Side-chain swaps in a minibinder against protein-L-isoaspartate O-methyltransferase

The starting design is a 94-residue minibinder that lays its β-strands against strands, loops and a nearby helix of protein-L-isoaspartate O-methyltransferase from Alphaproteobacteria. All structures here are models, and each verdict on binding is a prediction from the modeled interface, not a measurement.

Target sequence: MDYALSRFNMIEGQIKTNRVTDPLVLDAMGEIPREAFVPNTKKGVAYIDDAVEVAKGRFLLEPMVMGRMLEAAELGEDDIVLDIGCNSGYSTAVLAKIVSTVVALECDEELAKTATETLNEQGIDNAVVVTGNLKDGVAKQAPYNVILFNGSIEELPDSIKNQLADGGRLVVVTSGKATMSTISVYTRNDEIFSKRDVMEAGVAPLPGFGVEKGFSF

Starting binder sequence: MEKKVRIPVAYGKNASKFEFPGDYTIEEVLELSEKSVNEALGKDVKFPPSALEMLEKSPSGLITFKASNGYKIRIYFIDNEGTLFVEVRVRKLN

The two are predicted to dock like this:
Amino acid sequence: MDYALSRFNMIEGQIKTNRVTDPLVLDAMGEIPREAFVPNTKKGVAYIDDAVEVAKGRFLLEPMVMGRMLEAAELGEDDIVLDIGCNSGYSTAVLAKIVSTVVALECDEELAKTATETLNEQGIDNAVVVTGNLKDGVAKQAPYNVILFNGSIEELPDSIKNQLADGGRLVVVTSGKATMSTISVYTRNDEIFSKRDVMEAGVAPLPGFGVEKGFSF
Amino acid sequence: MEKKVRIPVAYGKNASKFEFPGDYTIEEVLELSEKSVNEALGKDVKFPPSALEMLEKSPSGLITFKASNGYKIRIYFIDNEGTLFVEVRVRKLN
């Protein structure tokens, strides 16, 4: 398996072709080995144009979706980022190549341990993985210049929204009732939040954000 | 749980990592950060005495201050379950 060729093809065929032009994003995604962040049984499909399941119900975002979300975040070298639902740490590693510090939040203890180990193996020294409930964010370390969600949620909690710094960008994926999920960016200016929609995409849900839906067997 | 301090230091495109086992006070963490900056840069950079009060009073653990010889220092202090993470960014002011 030639992972370097697959990564190059991901950049040229999935990322650039979907209107991602930010050189910081292109360089970071071209450098970080996505295959290091998936289970051994999934390494052969690490660069597929689709999400990759890395634990039960937990998925790395499809490369195009991640690229578009990172571009929409308008990342800068001095940014402090909250990476919500970091999974095995792939998004954290990509962010860490661009920004000052990444605070990665993961609720699954085994995933958080995996993320920490893999980030260390990749020589990522400017990221910290915090275990905790995703809906709570990490208030102790707030505010954040950027907040990124690695899956869909039903509704953006005010507690996380309030952790966004002045001038900050929050990139969220919200599930629609009868349509695909919508990727949106919130920008904070003082006490005012502006929202814009980026695109629709099928994105797996993150745990812990929902109101329990009425299901019957 | 064994305590330690990790101090990544970034200066331009260069990065150095320092790690110190043990349990440290905030004042000692600043001293270690100063030493780590000096080692990373190969310079004699002095943090002002005011940096300690700034860090003690910071709600998020993020402070920025001017050091000697025209350096600007940013420290982001995070305590994660017995490991202290102290990200230090160094810039030369014009």

The binder's fourth and fifth strands supply most of the interface. Tyr76, Ile78 and Phe85, with Leu62 from the third strand, cover a target patch that includes Ile80, Thr101 and Val128. Binder Tyr76 and Asn80 hydrogen bond to the target backbone, and Glu87 to target Ser100 and Thr101. Around them, binder Lys17, Arg89 and Arg91 pair with acidic target loops carrying Glu77, Asp78 and Asp125. Each mutant is made from, and compared with, the best design so far, called the working design.

Swapping Glu87 to Phe gives a mutant that ranks far better than the start. This fifth-strand position gives up its hydrogen bonds to target Ser100 and Thr101 and instead lays a ring across Thr101, Asn126 and Val128, while binder Phe85 loses touch with Asn126. The patch probably prefers nonpolar cover to a carboxylate, which is costly to strip of water. The mutant becomes the working design.

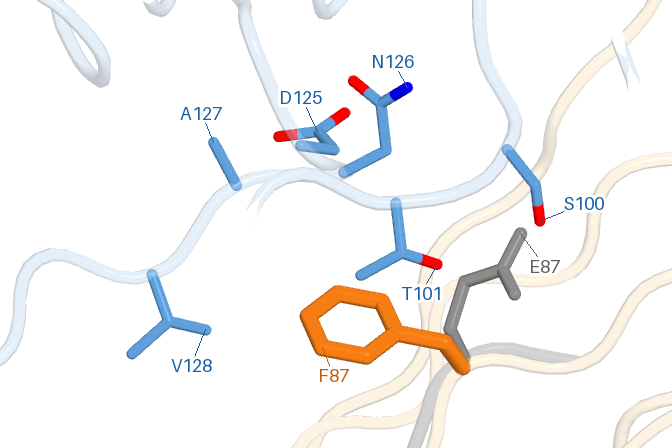
Glu87 to Phe near target Thr101, Asn126 and Val128, with the old side chain gray, the new one orange and target residues blue. Throughout, dashed lines are the polar contacts of just the one model drawn; the text goes by what most predictions agree on, which may be fewer bonds.

With Tyr76 to Met, predicted affinity falls sharply. Methionine touches target Ile80 and Gln141, but loses tyrosine's contact with Thr101 and its hydrogen bond to the Gln141 backbone. The backbone of binder Ser60 also stops bonding to Gln141. A flexible chain seems a poor substitute for a rigid ring with a polar tip, and tyrosine stays.

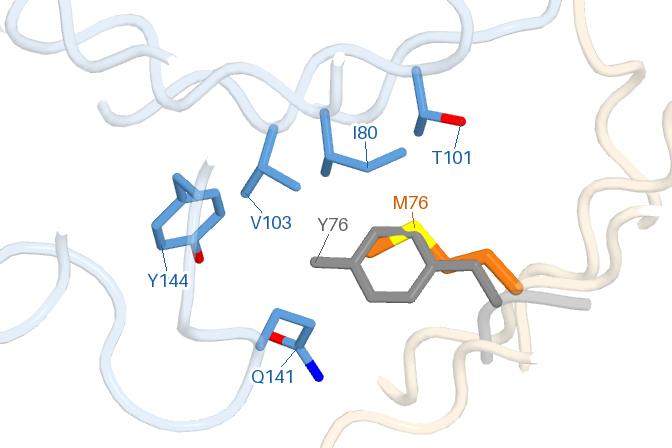
Tyr76 to Met beside target Ile80, Thr101 and Gln141.

The Leu62 to Tyr mutant scores below the working design. Leucine rests against target Ile80, whereas tyrosine finds no stable contact, and the bond from binder Ser60 to target Gln141 disappears. A new salt bridge between binder Arg74 and target Asp78 does not make up the difference. The larger ring may not fit where leucine sits.

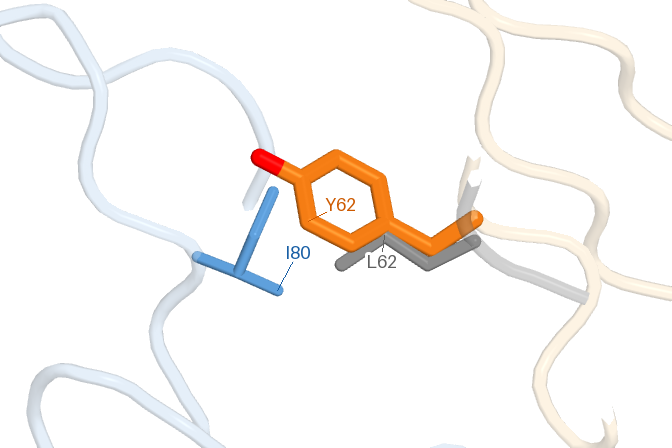
Leu62 to Tyr, shown with target Ile80.

Changing Tyr76 to Phe is predicted to impair binding. The ring still meets target Ile80 and Thr101 and also lies against Val103 and Gln141, but without the hydroxyl it cannot bond to the Gln141 backbone. The backbones of binder Ser60 and Phe77 lose their bonds to Gln141 too. The penalty is smaller than with methionine, suggesting that ring and hydroxyl each contribute.

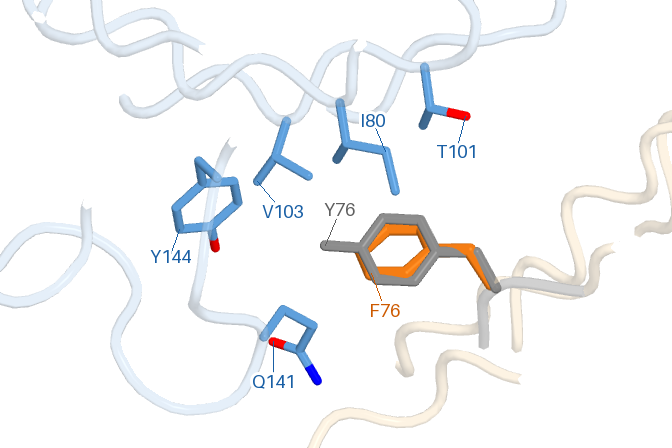
Tyr76 to Phe among target Ile80, Thr101, Val103 and Gln141.

Predicted affinity rises with Pro8 to Arg. Proline, on the first strand, only grazes target Asp125, while arginine lies along Asp125 and Asn126 and forms a salt bridge with the aspartate. A long, positive side chain appears to suit this acidic loop, even though binder Arg91 loses its bridge to target Glu77. Arg8 joins Phe87 in the working design.

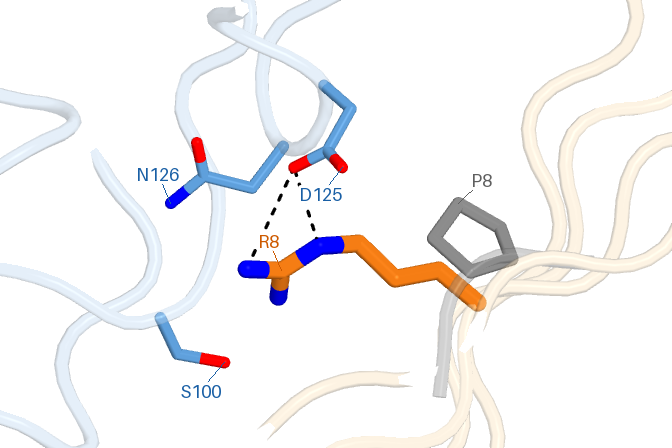
Pro8 to Arg next to target Asp125 and Asn126.

Asp79 to Glu leaves the ranking essentially unchanged. The aspartate, on the fourth strand, has no lasting contact with the target, and the longer glutamate only brushes target Lys140. Neighboring side chains in a strand point opposite ways, so this one probably faces away from the patch that binder Ile78 and Asn80 engage. Asp79 is kept.

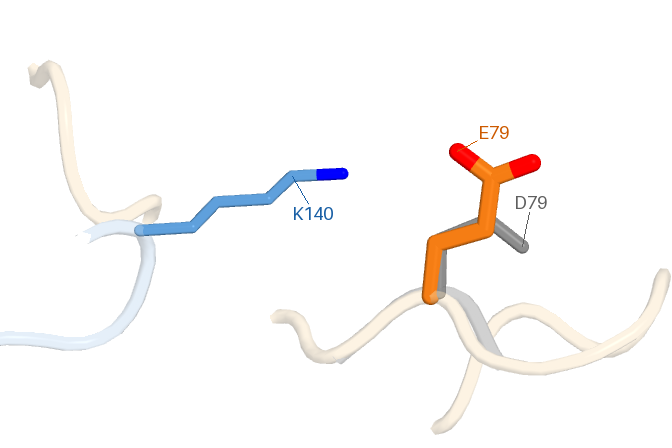
Asp79 to Glu, shown with target Lys140.

The swap of binder Asn80 to Ile ranks lower. Asparagine sits against target Val128 and hydrogen bonds to the backbone of Val129, whereas isoleucine makes only glancing contact with Val129 and Val130. Although these valines make the site look hydrophobic, the backbone there seems to want a polar partner. Binder Arg91 regains its bridge to target Glu77, but the swap is not retained.

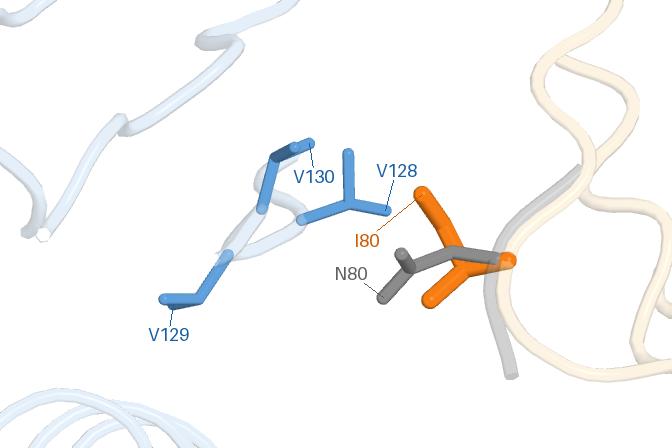
Asn80 to Ile alongside target Val128, Val129 and Val130.

Tyr76 to Asn scores far below the working design. The short amide keeps contact only with target Ile80, giving up Thr101 and tyrosine's hydrogen bonding to Gln141, and the backbone of binder Phe77 lets go of Gln141 as well. Polarity alone is apparently insufficient without the reach and surface of the ring.

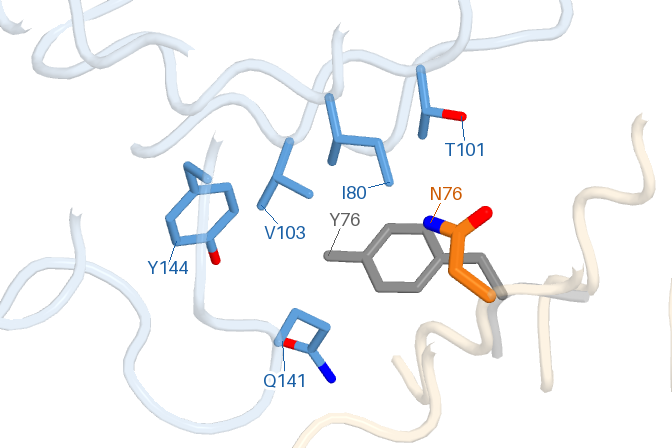
Tyr76 to Asn near target Ile80, Thr101 and Gln141.

A mutant combining Leu62 to Ile with Phe87 to Asp ranks far worse. Ile62 scarcely reaches target Ile80. Asp87 hydrogen bonds to target Ser100 and Thr101, as the original glutamate does, but forfeits the ring's cover of Thr101, Asn126 and Val128. The earlier result at position 87 makes the returning acid a likely contributor, though the effects of the swaps cannot be separated.

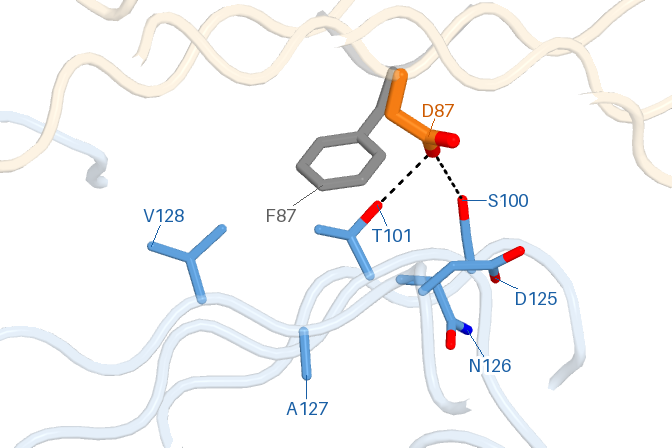
Phe87 to Asp beside target Ser100, Thr101, Asn126 and Val128.

With Arg89 to His, predicted affinity holds about level. This fifth-strand arginine forms salt bridges with target Glu77 and Asp78, while histidine simply leans on Ser100. The bridges seem to be worth little on balance, as is common for charge pairs that compete with water. The working design keeps arginine.

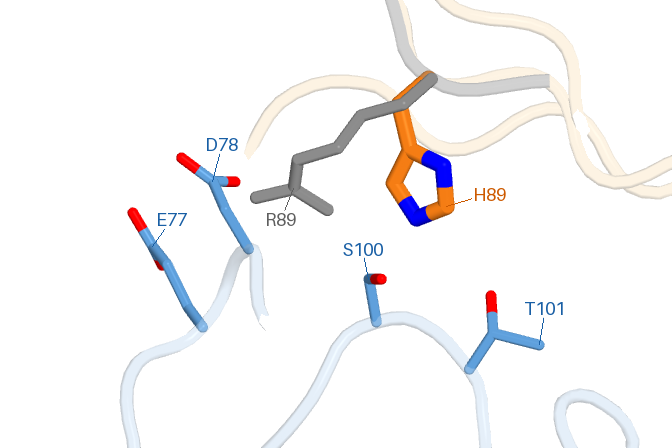
Arg89 to His near target Glu77, Asp78 and Ser100.

Together, Phe77 to Val and Arg89 to Leu are predicted to improve binding. Val77 preserves the backbone hydrogen bond to target Gln141, which needs no particular side chain. Leu89 replaces the salt bridges with a simple contact against target Asp78. Meanwhile binder Arg91 recovers its bridge to target Glu77, and binder Tyr76 loses its bond to the Gln141 side chain. These contacts do not clearly explain the gain or assign it to either swap. Both are carried forward.

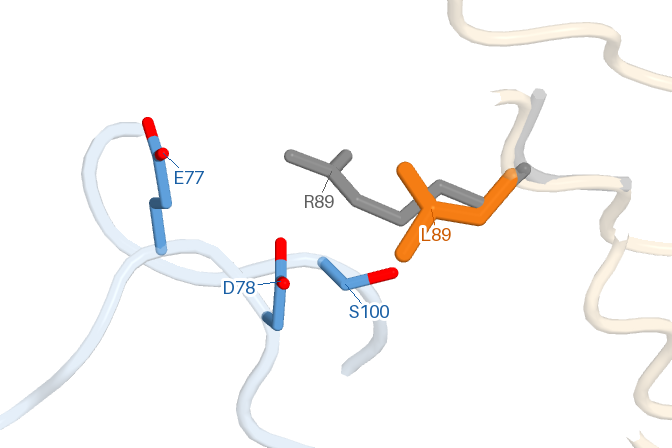
Arg89 to Leu with target Glu77, Asp78 and Ser100.

Predicted affinity falls steeply on changing Ile78 to Asn. Both side chains touch target Val128 and Gln141 from the fourth strand, so the contact partners alone do not account for it. The likely cause is chemical: an amide now occupies a largely nonpolar site and gains no hydrogen bond to the target to repay the loss of water.

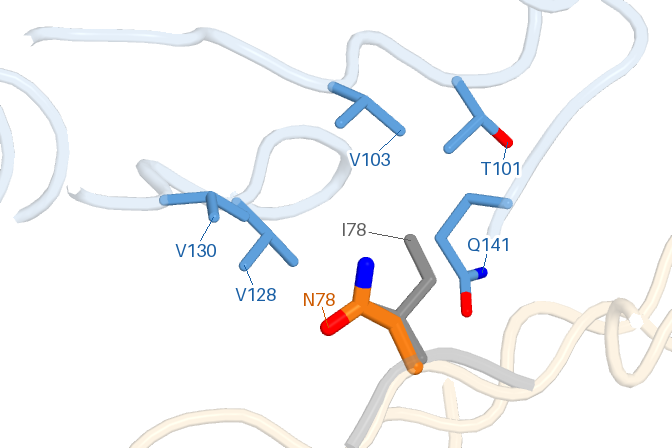
Ile78 to Asn among target Val103, Val128, Val130 and Gln141.

Pairing Asn80 to Trp with Phe87 to Asn yields a mutant that ranks much lower. Tryptophan keeps the hydrogen bond to the target Val129 backbone and spreads over Val128, Val129 and Val130. Asn87, however, hardly meets target Thr101, and binder Tyr76 loses contact with target Val103. Removing the Phe87 ring is a plausible cause, but a cost from the bulky tryptophan cannot be excluded.

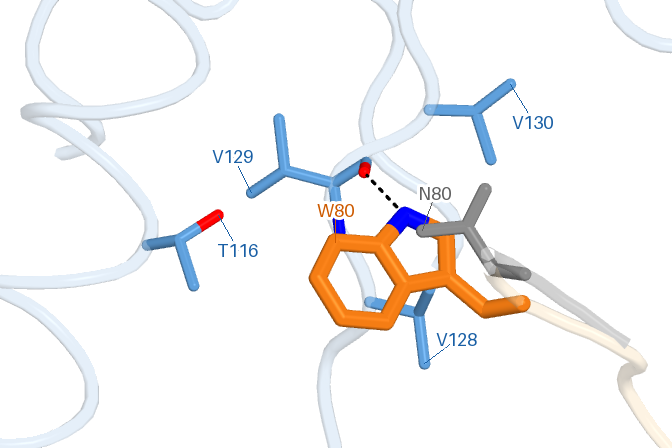
Asn80 to Trp alongside target Val128, Val129 and Val130.

The Arg91 to Lys mutant scores about the same as the working design. From the fifth strand, lysine maintains the salt bridge to target Asp78 but not the one to Glu77. That bridge comes and goes among the mutants without tracking their rank, so it probably matters little. Arg91 remains.

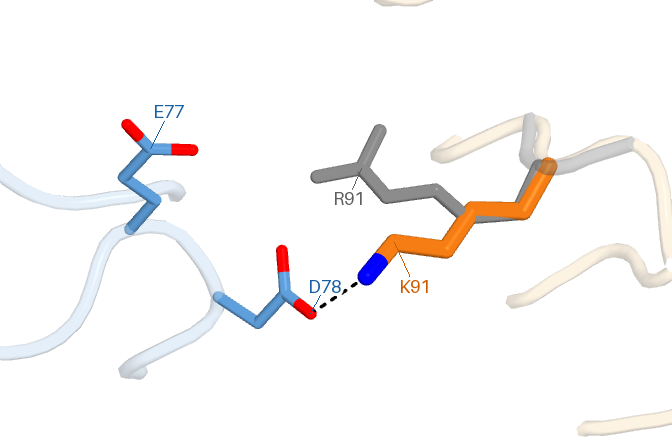
Arg91 to Lys beside target Glu77 and Asp78.

Asn80 to His makes no appreciable difference to predicted binding. Histidine retains both the contact with target Val128 and the hydrogen bond to the Val129 backbone, and adds a contact with Val130. Set against isoleucine, this suggests that the hydrogen bond counts for more than the identity of the residue supplying it. Asparagine stays in place.

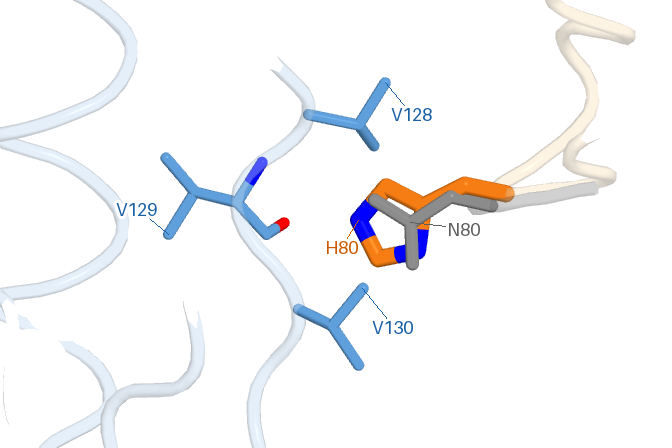
Asn80 to His near target Val128, Val129 and Val130.

Swapping Arg74 to Thr along with Tyr76 to His is predicted to impair binding severely. On the fourth strand, arginine bonds to target Ser100 and the Asp78 backbone and lies against Ile80, while threonine holds none of them. His76 touches target Ile80 and bonds to the Gln141 side chain, but loses Thr101, Val103 and the Gln141 backbone. The backbones of binder Ser60 and Val77 also release Gln141. Either swap could be costly, and their shares are unknown.

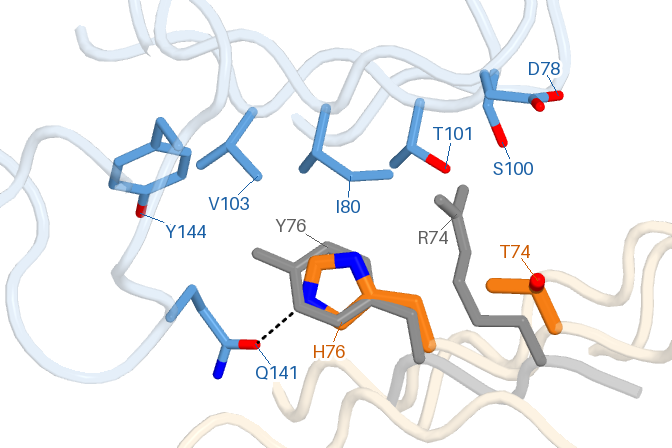
Tyr76 to His and Arg74 to Thr with target Asp78, Ile80, Ser100 and Gln141.

Lys17 to Glu, made with Phe85 to Met, ranks worse. The second-strand lysine forms a salt bridge with target Asp125, and glutamate puts a negative charge beside that acid instead. Met85 touches target Val128 as phenylalanine does, but binder Asn80 loses its bond to the target Val129 backbone. Repulsion and the missing bond may both contribute.

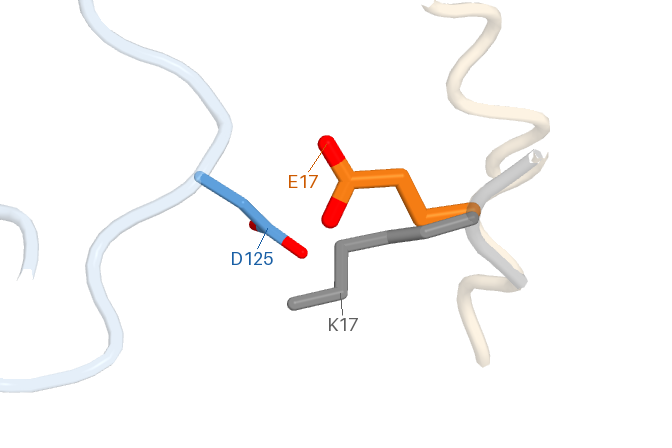
Lys17 to Glu next to target Asp125.

Predicted affinity falls when Pro59 to Trp accompanies Phe85 to Ile. In a binder loop, proline only skims target Lys140, whereas Trp59 rests against it, bonds to it through the binder backbone and also bonds to the backbone of target Ala139. Ile85 still meets target Val128, yet binder Asn80 again loses its bond to Val129. Both mutants lacking Phe85 share this loss, hinting that the ring helps position Asn80, though neither isolates the effect. The working design is unchanged.

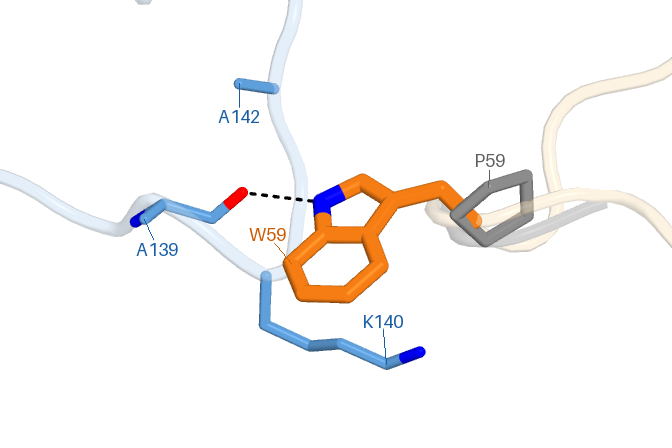
Pro59 to Trp near target Ala139, Lys140 and Ala142.

The best design overall carries Glu87 to Phe, Pro8 to Arg, Phe77 to Val and Arg89 to Leu. It ranks far better than the start, and its interface is predicted with confidence.

Final binder sequence: MEKKVRIRVAYGKNASKFEFPGDYTIEEVLELSEKSVNEALGKDVKFPPSALEMLEKSPSGLITFKASNGYKIRIYVIDNEGTLFVFVLVRKLN

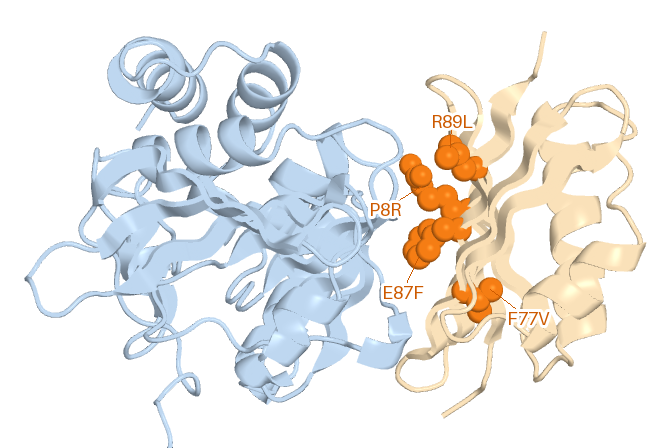
The final complex, with the target pale blue, the binder pale orange and side chains that differ from the start as orange spheres.

The predictions favor a binder with a nonpolar center over target Ile80, Thr101 and Val128: an aromatic ring at binder position 87, a hydrophobic side chain such as isoleucine at 78, leucine at 62 and, less certainly, phenylalanine at 85. They also favor hydrogen bonds to the target backbone. Position 76 does best with tyrosine, whose ring covers the patch while its hydroxyl reaches target Gln141, and position 80 accepts asparagine or histidine as a partner for target Val129.

At the rim, positive charge is favored near target Asp125, from binder Arg8 and probably Lys17. Salt bridges from positions 89 and 91 appear more negotiable, while Arg74 seems worth keeping, although it is never changed alone. The swaps to avoid, by these predictions, are small polar or acidic residues in the center, replacements for Tyr76, a bulky ring at 62, a side chain at 80 that cannot hydrogen bond and, probably, an acid facing target Asp125.